Nanobody design against a PadR-like family transcriptional regulator

The starting design was a 120-residue nanobody (VHH) modelled with all three CDR loops against a mostly helical surface of a PadR-like family transcriptional regulator. All structures and binding effects described here were computed with a model, not measured. Residues are numbered sequentially along each chain, not by an antibody scheme.

Target sequence: MAESRDTQLLKGVLPMLALAALARDETYGYELVTVLRDAGLDDLSTGTLYPVLTRLEREGLLTSRLVASTSGPARKYYRPSEVGRQALADHRAAWAELVAVTARVLDGAPPTPHPTDTTGTTDAPAPAADRGLLR

Starting nanobody sequence: QVQLQESGGGLVQAGGSLRLSCAASGSRYIMGIMGWYRQAPGKQRELVAHSYSTGSTKYADSVKGRFTISRDNAKNTVYLQMNSLKPEDTAVYYCNAMRYGLGFEKYEYWGQGTQVTVSS

This is the structural model for those sequences.
Amino acid sequence: MAESRDTQLLKGVLPMLALAALARDETYGYELVTVLRDAGLDDLSTGTLYPVLTRLEREGLLTSRLVASTSGPARKYYRPSEVGRQALADHRAAWAELVAVTARVLDGAPPTPHPTDTTGTTDAPAPAADRGLLR
Amino acid sequence: QVQLQESGGGLVQAGGSLRLSCAASGSRYIMGIMGWYRQAPGKQRELVAHSYSTGSTKYADSVKGRFTISRDNAKNTVYLQMNSLKPEDTAVYYCNAMRYGLGFEKYEYWGQGTQVTVSS
């Protein structure tokens, strides 16, 4: 009866989207809700996103720091950990395969062998975003 | 079924070198993190090195400068070059591989272990 998007589908992608957004710009939870709404998740609430952030941090995929604010309470800024950047890369690869499989089934195309399409990239370095986060 | 196959262990004199290999078979995905742990008799298993498919590496302090981890993503294989070996490096070395799935569930695999013995 809720008109909202399938909650189970959103649970499957929201951690990936949160990690990706934070890899571009570290920020705090309320701003991240706004960023994701502006990207098209119009119904996203803090009640939906904050448990995801808490889980990701508990599992070591995000790190955080408190930043004092002159105009309000301190803000908790998040960024991906090294393991979080790896988890994002793994998730993106699995997502790409699922998209390809879905397209093949929906289009009725005959199977084609694409073993190289699912092997990912060579040992090239990750994007530079985590160089400044080494501790 | 994902399986890890280790090779390259053995007996070597102090100051010598060995190269361990570990190949992951049975996965359609590149393993995101591959690496090595070791366990000496009577001690807990400890990290030796990790290689991330995103390019990063990490080393235990005790092996920095002597050990080098590398990977070949096309073969889903990780290597550990161990130089300047010491008797204290004597242990069973275990390959470890891990990736995250679509729900960010962790899939983790361990090898059977390969013995490295460094004689004084």

In CDR1, the nanobody's R28 formed a salt bridge with target E97 and a backbone hydrogen bond to target T118, while Y29 lay against target A93, A94 and E97. Binder I33, Y52, S53 and T54 gathered around target Q86, with Y52 also covering target E82 and V83, and binder S56 hydrogen-bonding to E82. CDR3 supplied three large side chains: Y100 on target V83 and A87, L102 on target A94, W95 and L98, and F104 among target P15, M16, L19, L61, A87 and H91. This design served as the current lead until a mutant outperformed it.

Y100→E, in CDR3, was predicted to weaken binding. The glutamate kept the backbone hydrogen bond to target D90 but lost the ring's packing on target V83 and A87. The pose shifted, and binder Y52 and S56 also lost packing around target E82. A charged side chain is probably a poor cover for this small nonpolar patch, especially with the acidic D90 nearby.

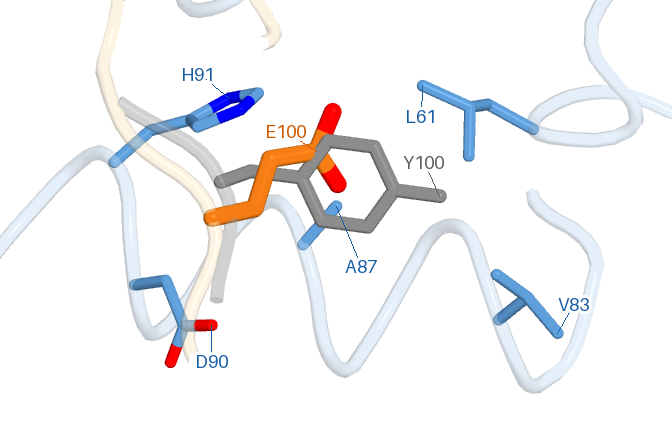
Y100→E near target L61, V83, A87, D90 and H91, with the old side chain in gray, the new one in orange and target residues in blue. Only one of the repeated predictions is pictured each time, with dashes for its possible hydrogen bonds; the text follows the consensus of the predictions, so the two can differ.

The CDR1 mutation I30→R was predicted to diminish binding. The isoleucine had made no consistent contact with the target, and the arginine mutant could not be placed reliably, so the contacts do not explain the loss.

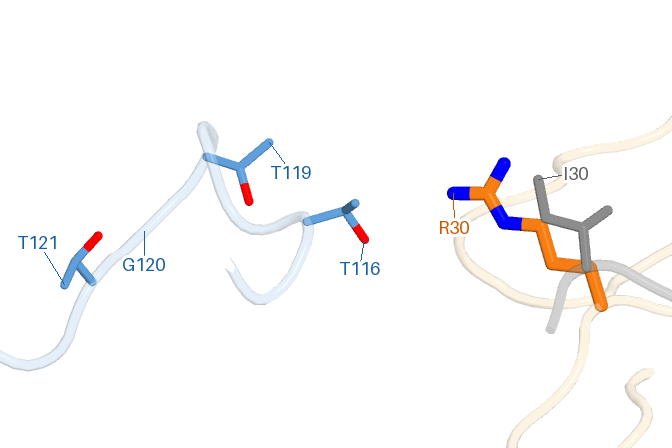
I30→R with target T116, T119, G120 and T121.

With T54→E in CDR2, predicted binding stayed about the same. The threonine had packed on target Q86 and hydrogen-bonded to it. The glutamate gave up those contacts and sat near the like charge of target E82, while in the shifted pose binder F104 picked up target L88. The neutral result suggests that T54's contacts were dispensable in this setting, and the mutation was not kept.

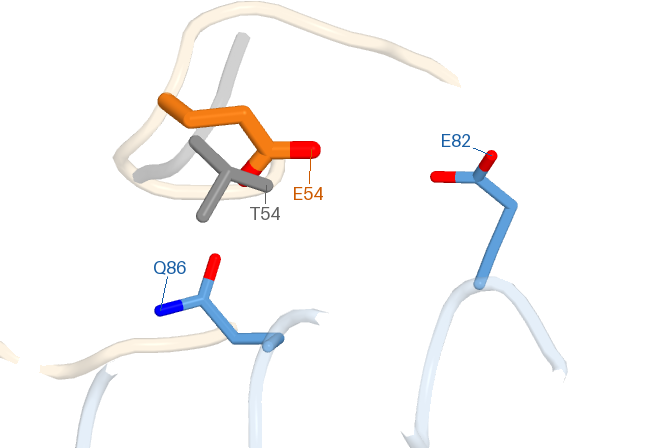
T54→E with target E82 and Q86, the old binder laid onto the new pose.

M98→N, in CDR3, likewise left predicted binding essentially unchanged. The methionine had only grazed target D90, and the asparagine made no lasting contact. Although the pose moved, there was little direct interaction to lose, and the current lead kept M98.

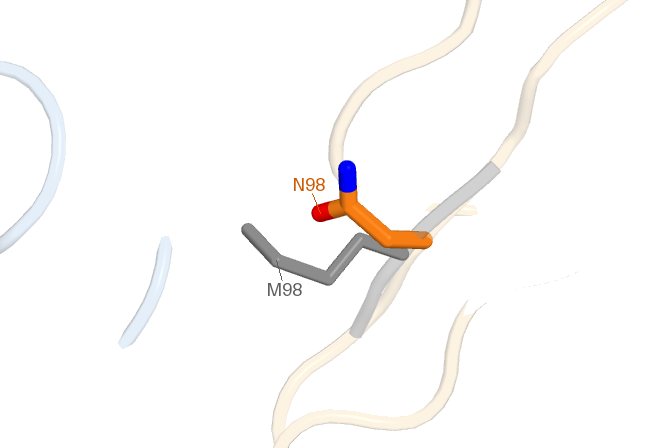
M98→N, with no target residue close enough to be drawn.

G32→E was predicted to weaken binding severely. This CDR1 glycine had sat just within reach of target Q86 and D90, and the mutant had no dependable pose. There may be no room for a side chain here, or the loop may need a backbone shape that glycine adopts most easily.

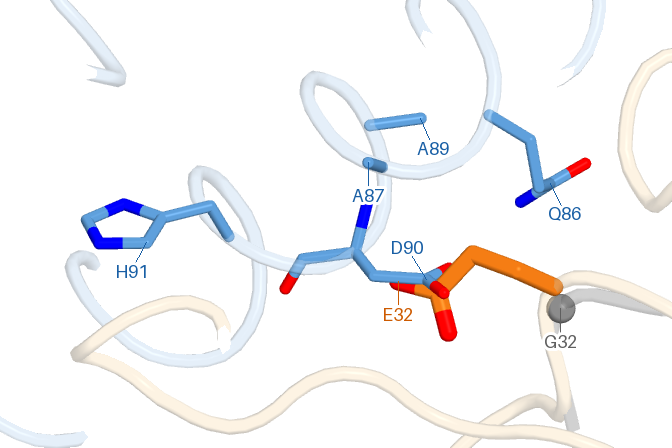
G32→E laid onto the earlier design's pose, with target Q86, A87, A89, D90 and H91.

At the next binder position, I33→P was predicted to diminish binding sharply. The isoleucine had rested on target Q86, whereas the proline mutant found no convincing placement. Proline restricts the backbone and removes its amide hydrogen, so it may have distorted the end of CDR1 as well as removing that contact.

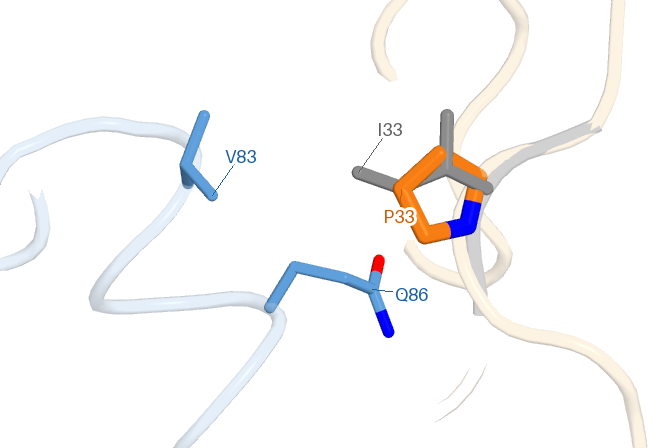
I33→P laid onto the earlier design's pose, with target V83 and Q86.

R28→K, in CDR1, was predicted to strengthen binding. Lysine preserved both the packing and the salt bridge with target E97, though the backbone hydrogen bond to target T118 disappeared. The pose adjusted, and binder F104 gained contact with target L56. Either positive residue could pair with E97, so the benefit may have come from the altered seating of the nanobody. This mutant became the current lead.

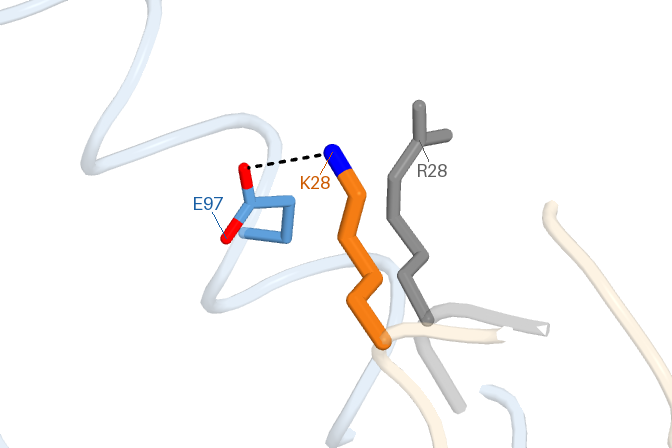
R28→K with target E97.

Enlarging the CDR3 aromatic with F104→W was predicted to weaken binding. Tryptophan retained most of the phenylalanine's partners and added hydrogen bonds to target H91 and the backbone of target G12. However, it lost target L56, and the backbone hydrogen bond to H91 passed from binder G103 to L102. The larger ring perhaps fitted this mostly nonpolar pocket less well, at a cost the new hydrogen bonds did not repay.

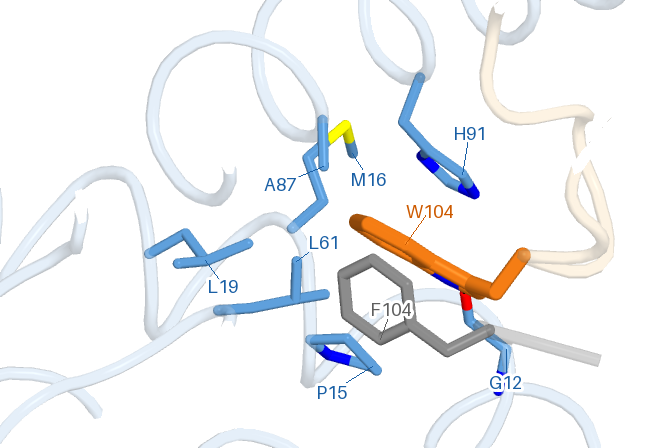
F104→W with target G12, P15, M16, L19, L61, A87 and H91.

Y29→F, which removes only a hydroxyl from CDR1, was predicted to diminish binding. The tyrosine had lain across target A93, A94 and E97, but the phenylalanine held no stable contact. As the pose moved, binder K28 lost its salt bridge to E97 and binder Y52 came off target Q86. The hydroxyl may help orient this part of the loop, although no hydrogen bond from it to the target was evident.

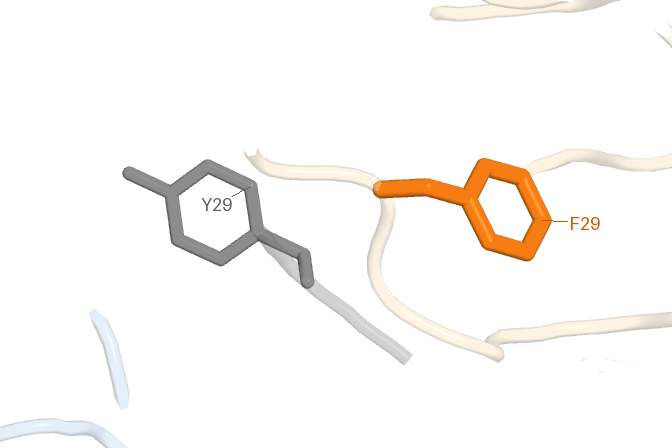
Y29→F with the old binder laid onto the new pose and no target residue close enough to be drawn.

A large drop in binding was predicted for S53→I in CDR2. The serine had hydrogen-bonded to target Q86 through both backbone and side chain, and the mutant could not be positioned with confidence. Isoleucine has no hydroxyl and is much bulkier, so it likely both removed a bond and crowded a tight polar site.

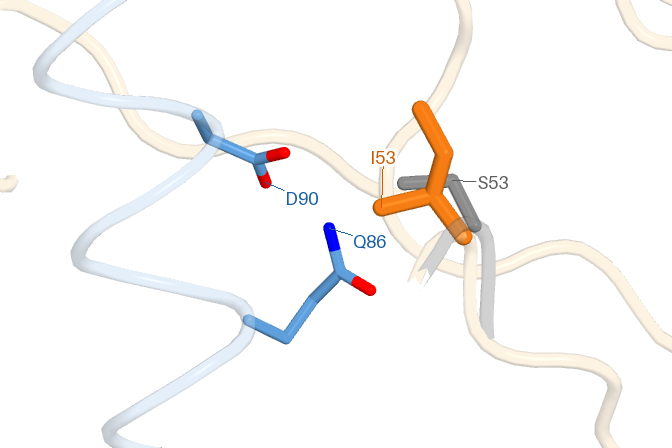
S53→I laid onto the earlier design's pose, with target Q86 and D90.

L102→E, in CDR3, was predicted to weaken binding greatly. Leucine had nestled against target A94, W95 and L98, and of these the glutamate kept only A94. New backbone hydrogen bonds appeared, from position 102 to target H91 and from binder G32 to target Q86, while the one from binder G103 was lost. The likely cost was putting a carboxylate, which prefers water, against a hydrophobic surface.

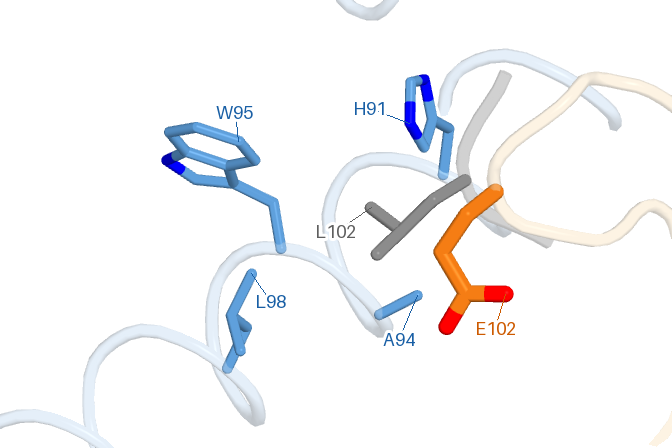
L102→E with target H91, A94, W95 and L98.

Further along CDR3, E105→I was predicted to boost binding. Neither side chain made a persistent contact with the target, so the contacts offer no explanation. Removing a negative charge near an acidic surface, or steadying the loop with a branched side chain, are untested possibilities. The current lead now carried K28 and I105.

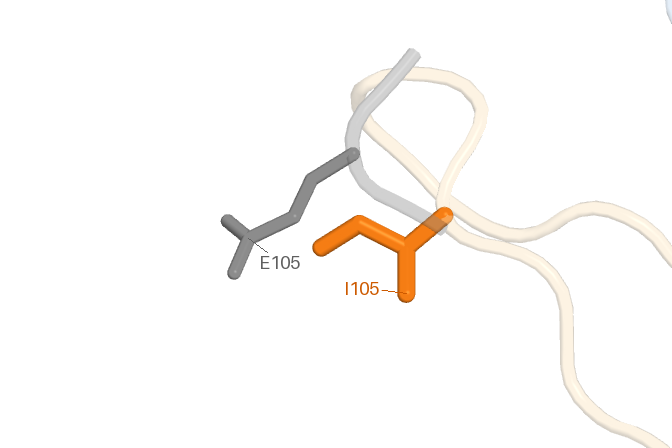
E105→I, with no target residue close enough to be drawn.

G32→A was predicted to diminish binding drastically. Adding a single methyl group where the binder's glycine had skimmed target Q86 and D90 left no reliable pose. Since alanine is small and neutral, charge alone could not account for the earlier result with glutamate.

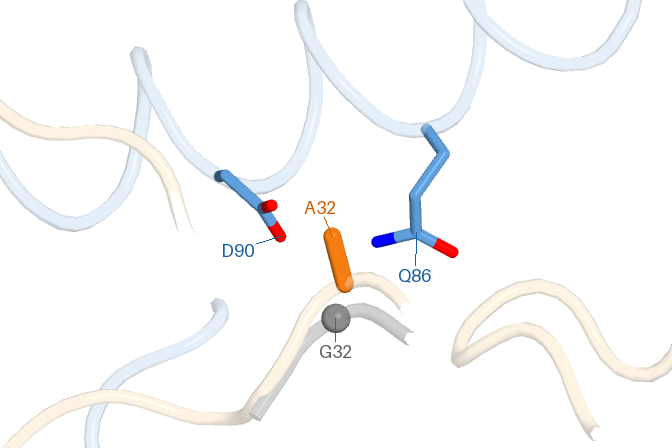
G32→A laid onto the earlier design's pose, with target Q86 and D90.

G32→N was also predicted to weaken binding by a wide margin, again without a trustworthy pose. Asparagine can form hydrogen bonds and tolerates some of glycine's unusual backbone angles, yet it could not stand in beside target Q86 and D90. That acidic, nonpolar and neutral polar replacements all fared so poorly points to a lack of space or a strict backbone requirement.

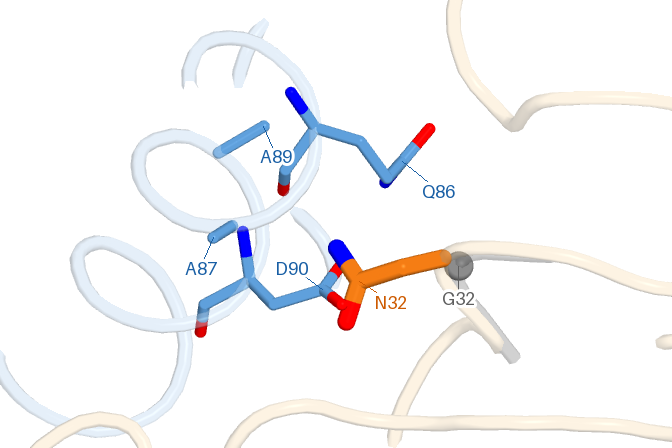
G32→N laid onto the earlier design's pose, with target Q86, A87, A89 and D90.

Predicted binding strengthened with M98→R in CDR3. Like the methionine, the arginine only brushed target D90, but the loop around it resettled. Binder R99 packed on D90, binder G101 replaced G103 as the backbone partner of target H91, and binder L102 added packing on H91, while binder F104 let go of target M16 and L19. Given that asparagine here had made no difference, the positive charge or its effect on loop shape may have mattered, though no salt bridge from R98 was seen. R98 joined K28 and I105 in the current lead.

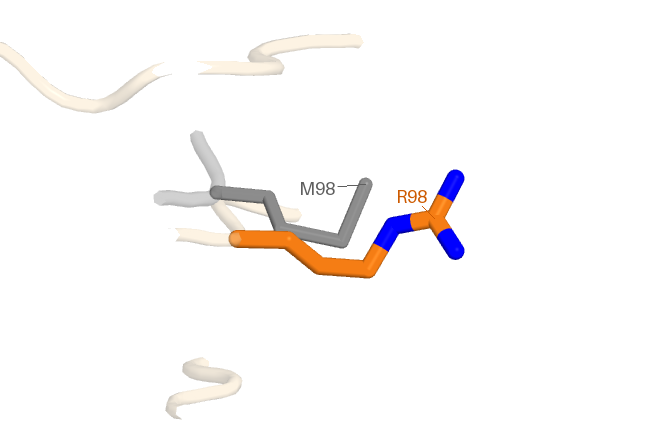
M98→R, with no target residue close enough to be drawn.

Y52→T, in CDR2, was predicted to diminish binding heavily. The binder's tyrosine had spanned target E82, V83 and Q86, while threonine reached only Q86. Binder I33 moved onto V83, but binder T54 lost its packing and backbone hydrogen bond at Q86, and binder Y29 slipped off target E97. The broad ring probably both covered this stretch of helix and held its neighbours in register.

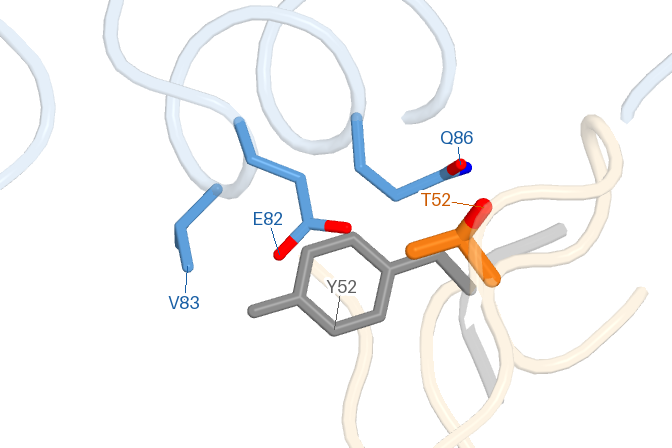
Y52→T with target E82, V83 and Q86.

K58→G, also in CDR2, was predicted to weaken binding. Neither residue touched the target consistently, yet the pose changed. Packing was lost between binder T54 and target Q86, binder S56 and target E82, and binder Y100 and target D90, although binder F104 regained target M16 and L19. Glycine may have loosened the strand supporting CDR2, or the lost positive charge may have mattered near an acidic surface.

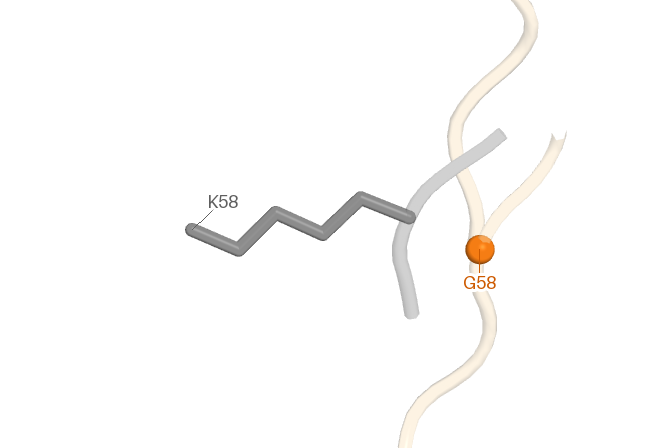
K58→G, with no target residue close enough to be drawn.

The best design overall combined R28→K, M98→R and E105→I, and was predicted to bind far more strongly than the starting nanobody.

Final nanobody sequence: QVQLQESGGGLVQAGGSLRLSCAASGSKYIMGIMGWYRQAPGKQRELVAHSYSTGSTKYADSVKGRFTISRDNAKNTVYLQMNSLKPEDTAVYYCNARRYGLGFIKYEYWGQGTQVTVSS

Its interface was modelled with confidence and kept the CDR1 contacts at target E97 and the CDR2 cluster around target Q86. Binder G103 made a backbone hydrogen bond with target G12, and binder F104 lay against target P15, V52, R55 and L56. Target G132, L133 and L134, in the C-terminal tail, also lay against binder K28, Y29, I30 and framework N76, though no mutant isolated the value of those contacts.

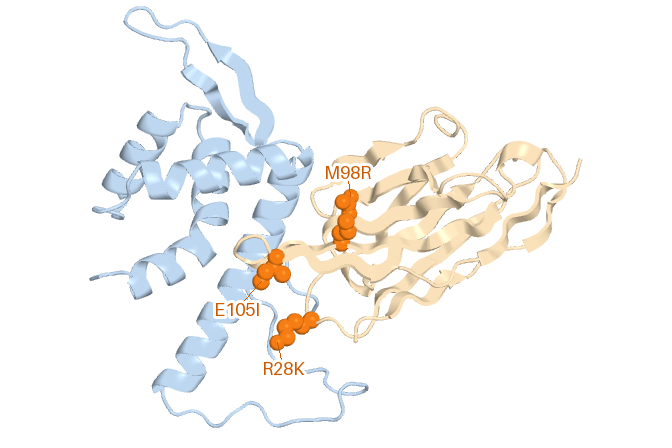
The whole final complex, with the target in pale blue, the nanobody in pale orange and the side chains that differ from the start as orange spheres.

The predictions favor a binder that follows the target helix from E82 to L98 and reaches the nonpolar pocket around target P15. In CDR3, that means a tyrosine at 100 over target V83 and A87, a leucine at 102 against target A94 and W95, and phenylalanine rather than tryptophan at 104. Around target Q86, they favor a broad aromatic at binder position 52, a small hydrogen-bonding serine at 53, isoleucine at 33 and glycine at 32, while 54 appeared more forgiving. Near target E97, they favor a positive residue at binder position 28, lysine over arginine, with tyrosine beside it at 29. Binder R98, I105 and K58 were preferred despite little or no direct contact. The changes to avoid are acidic residues at binder positions 100 and 102, a side chain at 32, proline at 33, bulk at 53, a small residue at 52, arginine at 30 and glycine at 58.